Mutating a minibinder against a Corynebacterium DinB superfamily protein

The starting design was a helical minibinder of 78 residues that lay across helices and loops of its target, a DinB superfamily protein from Corynebacterium. Every structure and binding outcome here was computed, and none was measured in an experiment.

The target sequence: MNTTAFITDLADRAEFSLNQIRDFTPAEFNAHPQMHPNSAAWLLWHTGREMDAQLAALSDHEEVWTAEGFQKRFGLGELGDSFGYGHSQDEARSIQIEDQQGLTEYVRATIAEVKKRADQWEKKDWEEVIDTYNGEDITRAVRVTSLLIDAIEHLAQVNYIAGCKDFG

The starting binder: SALAFYRFQQILQTVSPELTKRFREVLREIFRKVILTSKKAEKIAREHFNDEETEKLAQMFSLIRDGHGSEFLEWFQQ

Folding the sequences together gives this model.
Amino acid sequence: MNTTAFITDLADRAEFSLNQIRDFTPAEFNAHPQMHPNSAAWLLWHTGREMDAQLAALSDHEEVWTAEGFQKRFGLGELGDSFGYGHSQDEARSIQIEDQQGLTEYVRATIAEVKKRADQWEKKDWEEVIDTYNGEDITRAVRVTSLLIDAIEHLAQVNYIAGCKDFG
Amino acid sequence: SALAFYRFQQILQTVSPELTKRFREVLREIFRKVILTSKKAEKIAREHFNDEETEKLAQMFSLIRDGHGSEFLEWFQQ
């Protein structure tokens, strides 16, 4: 299996997990199960933001967030324009989004962008070293794999919350 | 991942609780600004820390960015 095919398969698995998420009420979507600061809304927002920001950085392109109007649609300000790492408990709790359909559209558009970029990259692009830390080279392939695995993990968390019958 | 967070905790064992709090705040700033390269993260770290401390923070930054997982979110949310 070549790298593009492997990445496309991972992206399709992320999209499948996204498509399994049921409709929440706005109260359910923004609830904090077991008082956890990361709601389903936060997790879905973070899922899109971490893929979008990291992919854009790899090819110096405009994020889906701004290019396709999601930033204006959600209007979350500076805190929502970041991607969630570094949030304090209060900051994570302050992310409240009632537009689940809009977030789902955003995450889907971001997955589509990953697949679009993957289709444009050849073997040499995938093998390009895009960062180095602690004496180890990080390739484009490794970074794209990483952002997709993070998304799949968070989508699994959202789907776990979706299976709950009661939450606060 | 769990392995990434284990390595992260090993670095934390080499720093004081006071330095840990300072590292957390600077790492918060780095990620809030959507800084995603080690070079840019190190530039910010050098404004706050000496060479040895900066090297540790840069390793922590890379482990968070590449390692993922709820453990890192929980660490920030303290």

Much of the binder gathered around one target loop, from Ser82 to Ser88, against which it placed Arg28, Phe31, Val34, Leu36, Ile64, Leu73 and Phe76. Elsewhere, binder Arg65 and Asp66 formed salt bridges with target Asp131 and Arg143 respectively, and binder His68 rested on target Ser146 and Asp150. Each mutant was built on, and compared with, the best design so far, called the current lead.

The first mutant, Ser38→Gln, left predicted affinity essentially unchanged. In binder helix 3, serine and glutamine alike only grazed target Asp131, Thr132 and Tyr133, so the longer side chain found no new partner. The starting design remained the current lead.

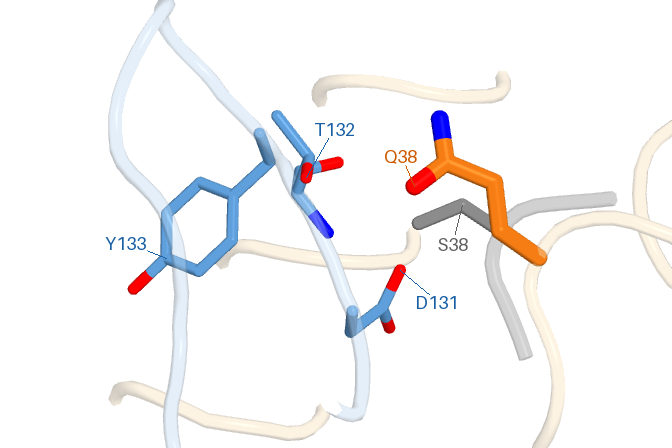
Ser38→Gln is shown with the old side chain in gray, the new one in orange, and target Asp131, Thr132 and Tyr133 in blue. Here and below, any dashes link polar atoms that lie close in one sampled model; the discussion ignores those that don't recur across predictions.

Gln13→Glu + Asp66→Asn + Leu73→Gln + Glu74→Pro brought a large predicted loss. The mutant could not be placed reliably on the target, so only the old contacts offered clues. Asparagine lacked the charge that had paired with target Arg143, glutamine replaced a leucine lying on target Trp42 and Tyr85, and proline may have distorted binder helix 5.

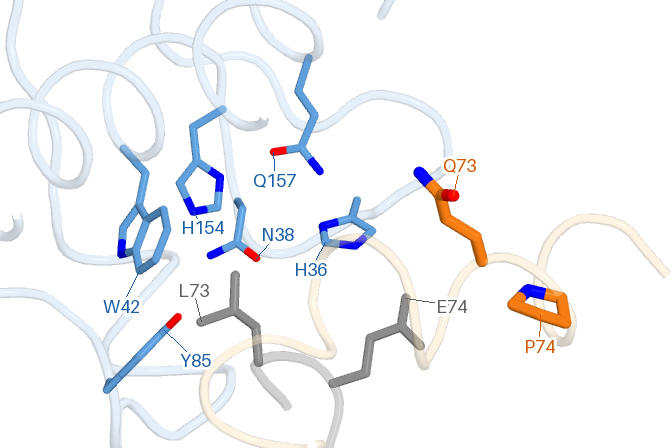
Leu73→Gln + Glu74→Pro are overlaid on the earlier pose, near target His36, Asn38, Trp42 and Tyr85.

With Arg28→His + Phe31→Ile + Ser38→Tyr + Gln77→Leu, predicted affinity fell sharply, again without a trustworthy model of the complex. Binder Arg28 had hydrogen-bonded to the backbone of target Gly86, Phe31 had nestled against target Phe83 and Tyr85, and Gln77 had hydrogen-bonded to target Asn38. Disturbing any of these might have contributed.

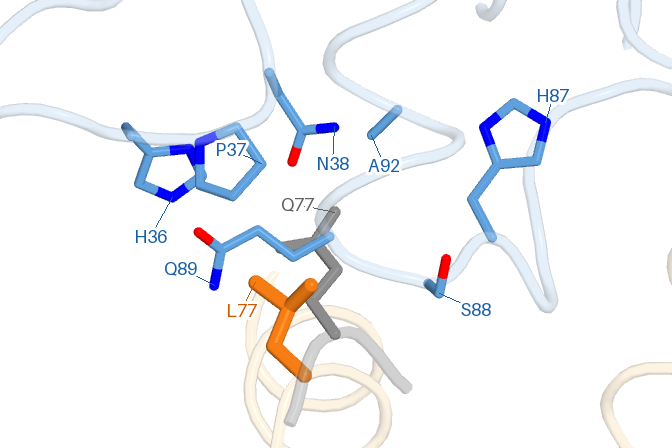
Gln77→Leu is overlaid on the earlier pose, beside target Pro37, Asn38, Ser88 and Gln89.

Arg65→Tyr, in binder helix 4, was computed to be about neutral. The arginine had paired with target Asp131 while sitting close to the like charge of target Arg143. Tyrosine gave up the salt bridge, leaned on target Gln54 and Arg143, and hydrogen-bonded to the latter. Gains and losses may have cancelled, and the mutation was not kept.

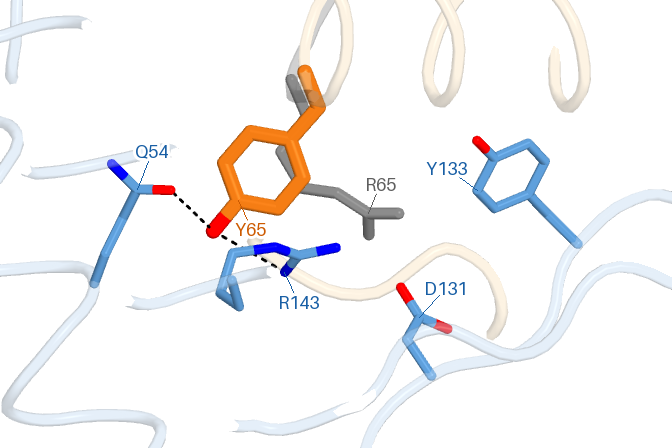
Arg65→Tyr appears among target Gln54, Asp131, Tyr133 and Arg143.

Val34→Gly + His68→Phe + Leu73→Gln was a poorer predicted binder. Glycine surrendered the valine's packing on target Ser82 and Phe83. Binder Phe68 lay against target Trp42, His46 and Tyr85 instead of Ser146 and Asp150, while Gln73 traded aromatic neighbours for a hydrogen bond to target Asn38. The hydrogen bonds from binder Arg28 and Gln77 also disappeared.

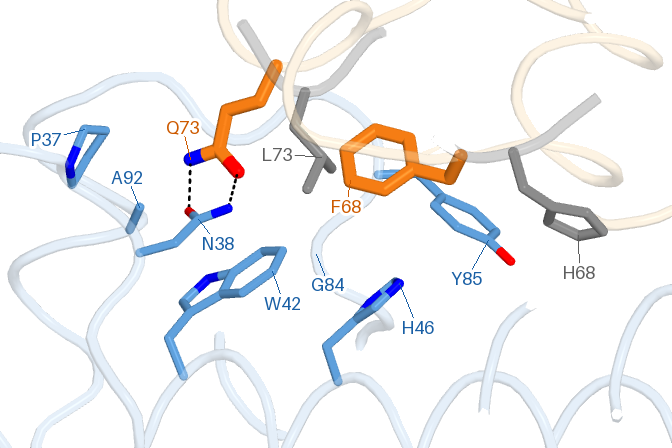
His68→Phe + Leu73→Gln are drawn with target Asn38, Trp42, His46 and Tyr85.

For Val34→Lys + Thr37→Ser + Gln59→Val, predicted affinity rose. Lys34, in a binder loop, kept the packing on target Ser82 and Phe83 and added a salt bridge to target Glu63, despite the nearby positive charge of target Arg49. Lysine can do both jobs because its charge sits at the end of a hydrocarbon stem. Binder Val59 settled onto target Asn134, which glutamine had only brushed, and Ser37 made no lasting contact. The salt bridge was a plausible contributor, though never isolated. All three mutations entered the current lead.

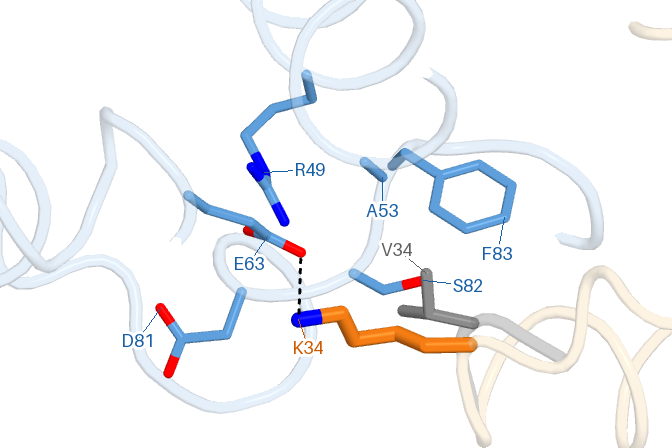
Val34→Lys is shown with target Arg49, Glu63, Ser82 and Phe83.

Glu29→Leu + Lys34→Leu + Val59→Gln weakened predicted binding. Binder position 29 had no steady partner before or after. Leu34 still covered target Ser82 and Phe83 but could not pair with Glu63, and binder Gln59 loosened the contact with target Asn134. This suggested that Lys34, Val59 or both had been useful, and both stayed.

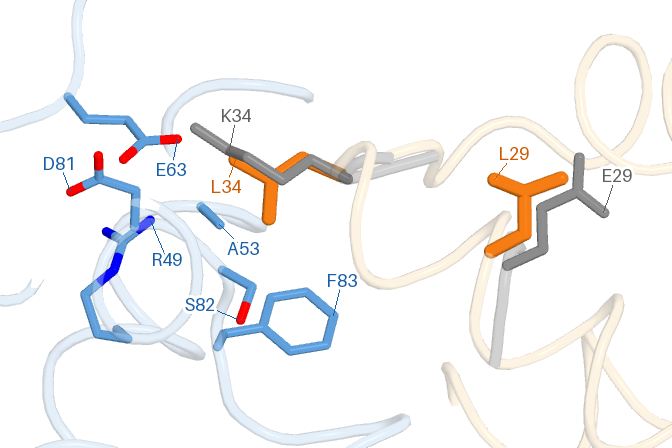
Lys34→Leu + Glu29→Leu are shown with target Arg49, Glu63, Ser82 and Phe83.

Arg65→Gln gave a predicted gain and was carried forward. Glutamine stayed against target Arg143 without the charge repulsion, at the price of the salt bridge to target Asp131. Elsewhere, binder Arg7 gained a salt bridge to target Glu136, and binder Leu36 reached target Ala57. Tyrosine had also removed the repulsion, to no net benefit, so the smaller, more flexible glutamine may additionally have let the binder settle better.

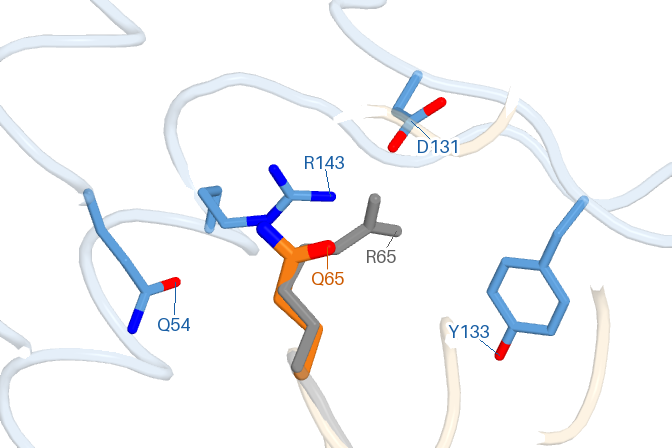
Arg65→Gln is drawn beside target Gln54, Asp131, Tyr133 and Arg143.

Arg28→Asn + Lys34→Gln + Val59→His + His68→Tyr was computed to be strongly unfavorable. Binder Asn28 preserved the hydrogen bond to target Gly86, but Gln34 exchanged its salt bridge for a hydrogen bond to the backbone of target Asp81. Binder His59 touched target Tyr133 but no longer Asn134, and binder Tyr68 shifted from target Ser146 and Asp150 to Ile149. The salt bridge from binder Arg7 went too, so the cost may have been spread over several sites.

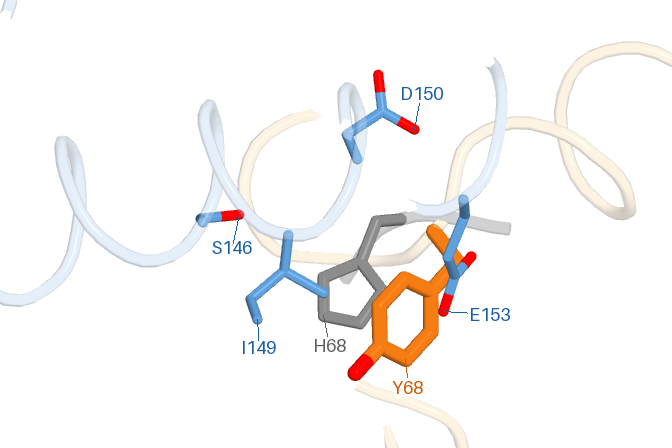
His68→Tyr appears with target Ser146, Ile149, Asp150 and Glu153.

Arg7→Ile + Asp66→Glu + Phe76→Thr made a much poorer predicted binder. Binder Glu66 still paired with target Arg143, but Ile7 lost the link to target Glu136, and the small Thr76 did not replace the ring that had covered target Gly86. Binder Arg28 and Gln77 also lost hydrogen bonds, suggesting a looser hold on the target's loops.

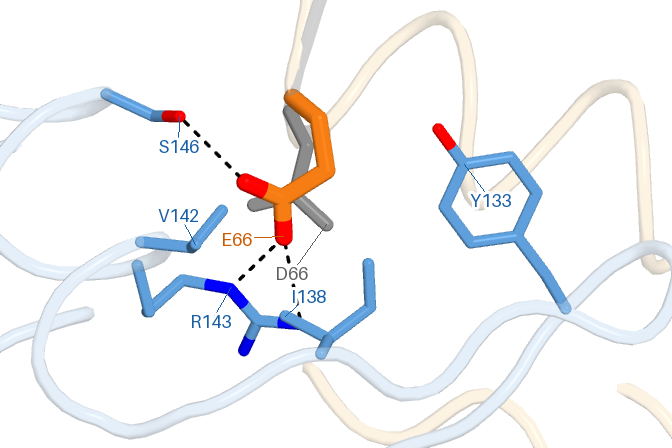
Asp66→Glu is shown among target Tyr133, Ile138, Arg143 and Ser146.

After Ser38→Ala + Gln65→Glu + Leu73→Arg, predicted affinity fell. Binder Ser38 had by now formed hydrogen bonds to target Asp131, and alanine kept only the backbone bond. Binder Glu65 paired with target Arg143 but sat near Asp131, the mirror image of arginine's conflict. Binder Arg73 stayed on target Trp42 and hydrogen-bonded to Asn38, His154 and Gln157, yet both it and binder Ile64 came off target Tyr85. The added polar contacts apparently did not repay these costs.

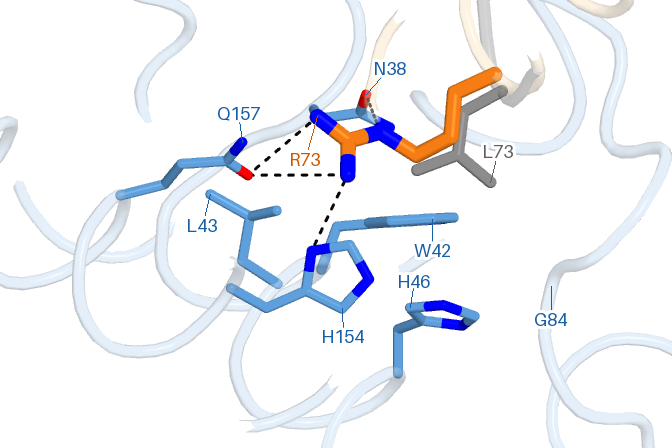
Leu73→Arg is drawn with target Asn38, Trp42, His154 and Gln157.

Lys34→Gly + Ser38→Gln + Gln65→Arg led to far weaker predicted binding. Glycine lost the salt bridge to target Glu63 and nearly all the loop packing, while glutamine lost the hydrogen bonds to target Asp131. Arginine restored both the attraction to target Asp131 and the repulsion from Arg143, reversing a mutation already computed to be favorable.

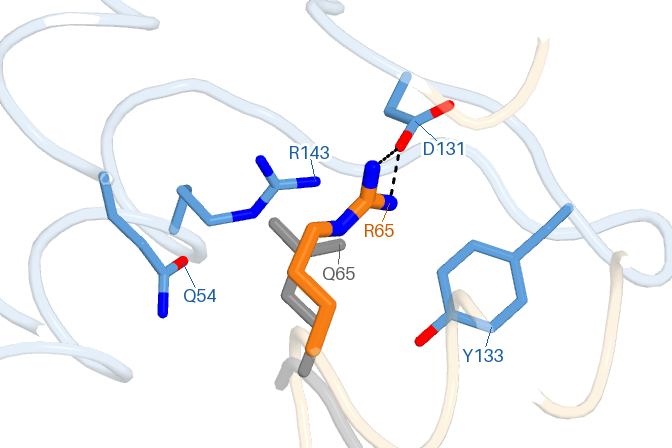
Gln65→Arg appears beside target Gln54, Asp131, Tyr133 and Arg143.

Phe31→Arg, in binder helix 2, caused a large predicted loss, and no dependable binding arrangement emerged. The phenylalanine had lain against the rings of target Phe83 and Tyr85. Arginine probably matched that surface poorly and brought a charge that was costly to bury. Here the loss could be assigned to a single mutation.

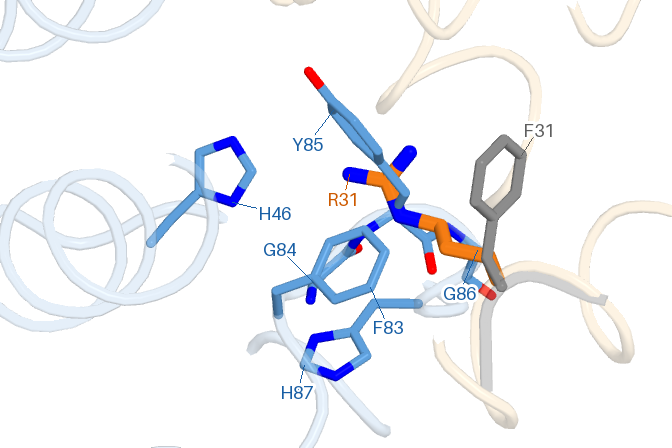
Phe31→Arg is overlaid on the earlier pose, near target Phe83, Gly84 and Tyr85.

With Gln65→Glu + His68→Leu + Gln77→His, predicted affinity dropped steeply. Binder Leu68 added contacts with target Tyr85 and Leu147, and His77 kept a hydrogen bond to target Asn38. Binder Glu65, however, again sat near target Asp131, and it paired with target Arg143 while binder Asp66 lost that salt bridge. Crowding of negative charges was one possible cause.

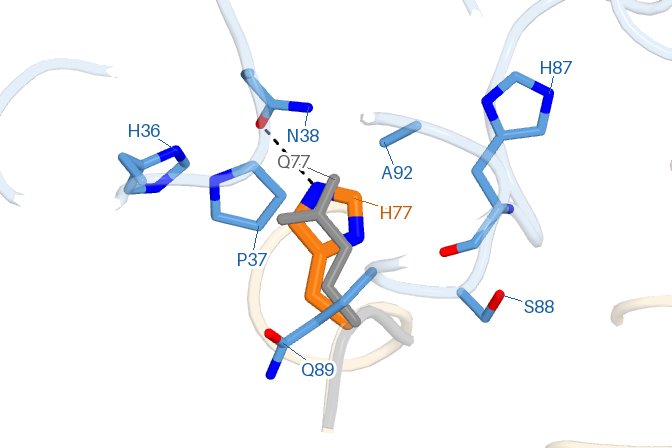
Gln77→His is shown with target Pro37, Asn38, His87, Ser88 and Gln89.

Gln10→Arg + Ser38→Gln + Ala58→Leu + His68→Leu was a better predicted binder and became the current lead. Binder Arg10 and Leu58 had no steady target partners, and Gln38 only skimmed target Asp131. Binder Leu68 retained target Ser146 and Asp150 and added Glu50, Tyr85 and Leu147, making fuller packing a likely but unproven source of the gain. Binder Ser62 also gained a hydrogen bond to target Asp131, and binder Leu63 met target Tyr133. The salt bridge from binder Asp66 vanished here too, so neither its absence nor Leu68 alone readily explained the preceding mutant's loss.

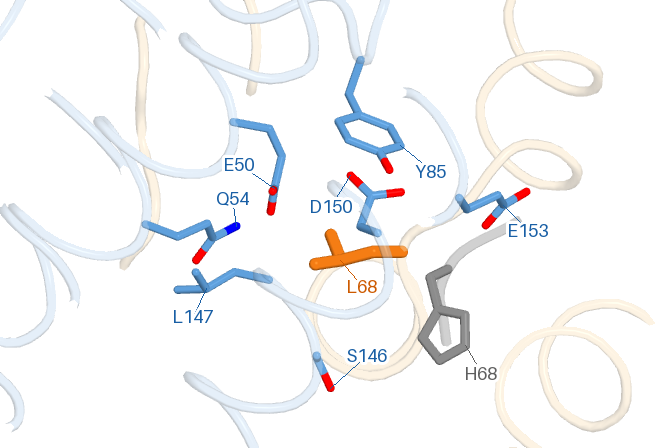
His68→Leu is drawn among target Glu50, Tyr85, Ser146, Leu147 and Asp150.

Arg32→Asn made little difference to predicted binding. From binder helix 2, arginine had paired with target Glu91 and touched Glu78 and Leu79. The shorter asparagine hydrogen-bonded to the backbone of target Gly86 instead, perhaps a roughly even exchange. The current lead kept its arginine.

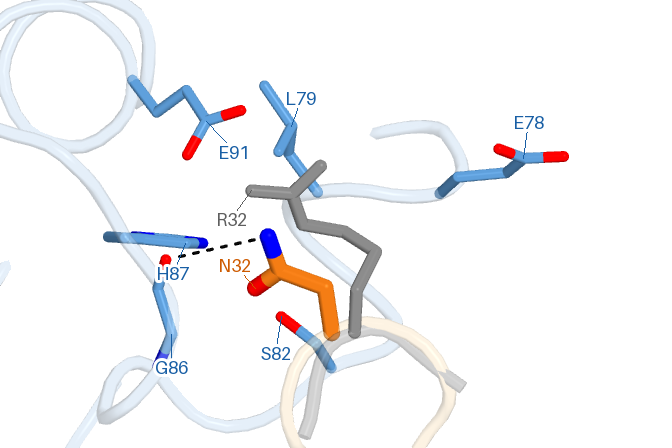
Arg32→Asn appears with target Glu78, Leu79, Gly86 and Glu91.

Arg32→His + Leu36→Tyr + Leu68→Arg was computed to be highly unfavorable. Histidine reduced the salt bridge with target Glu91 to a hydrogen bond, and tyrosine added bulk against the same partners leucine had. Binder Arg68 gained a salt bridge to target Glu50 and hydrogen bonds to Gln54 and Ser146, but it left target Tyr85 and approached Arg143. Repulsion and lost packing may have outweighed the new bonds.

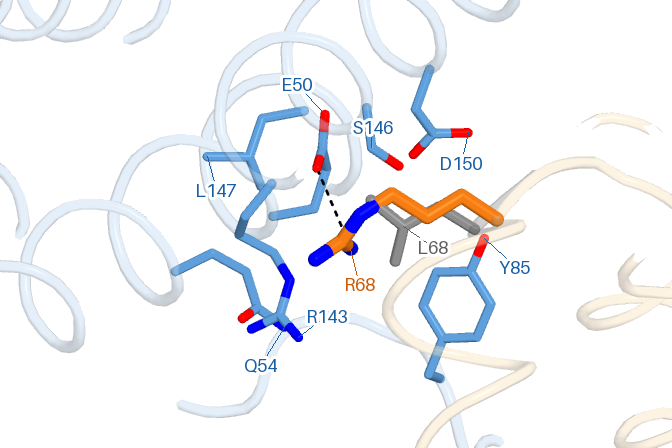
Leu68→Arg is shown with target Glu50, Gln54, Tyr85, Arg143 and Ser146.

The best design overall therefore carried Gln10→Arg + Val34→Lys + Thr37→Ser + Ser38→Gln + Ala58→Leu + Gln59→Val + Arg65→Gln + His68→Leu. It was a far better predicted binder than the start, with a confidently modelled interface.

The final binder: SALAFYRFQRILQTVSPELTKRFREVLREIFRKKILSQKKAEKIAREHFNDEETEKLLVMFSLIQDGLGSEFLEWFQQ

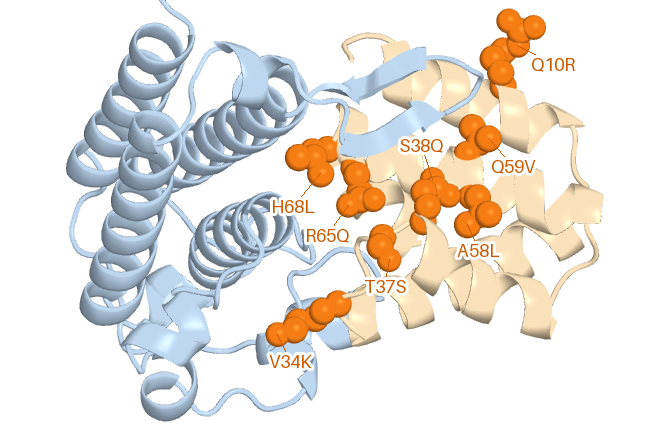
The whole final complex shows the target in pale blue, the binder in pale orange, and side chains that differ from the start as orange spheres.

Taken together, the predictions favored a binder that covered target Phe83, Tyr85 and their surroundings with nonpolar side chains: aromatic rings at binder positions 31 and 76, and aliphatic groups at 36, 64, 68 and 73. Around these, they favored lysine at 34 reaching target Glu63, valine at 59 against target Asn134, and a neutral glutamine at 65, near the opposite charges of target Asp131 and Arg143. The best model also held binder Arg7 on target Glu136, binder Arg28 on target Gly86, and binder Asp66 on target Tyr133 and Ser146. Single mutations directly supported Phe31 and Gln65, while the other preferences were inferred from combinations and contacts.

Binder positions 32 and 38 each tolerated a polar replacement. The predictions disfavored arginine at 31 and, within combinations, glycine at 34, glutamate at 65, large aromatic rings or arginine at 68, and polar replacements at 73 or 76. In general, they favored new polar contacts that preserved the nonpolar packing over those that displaced it.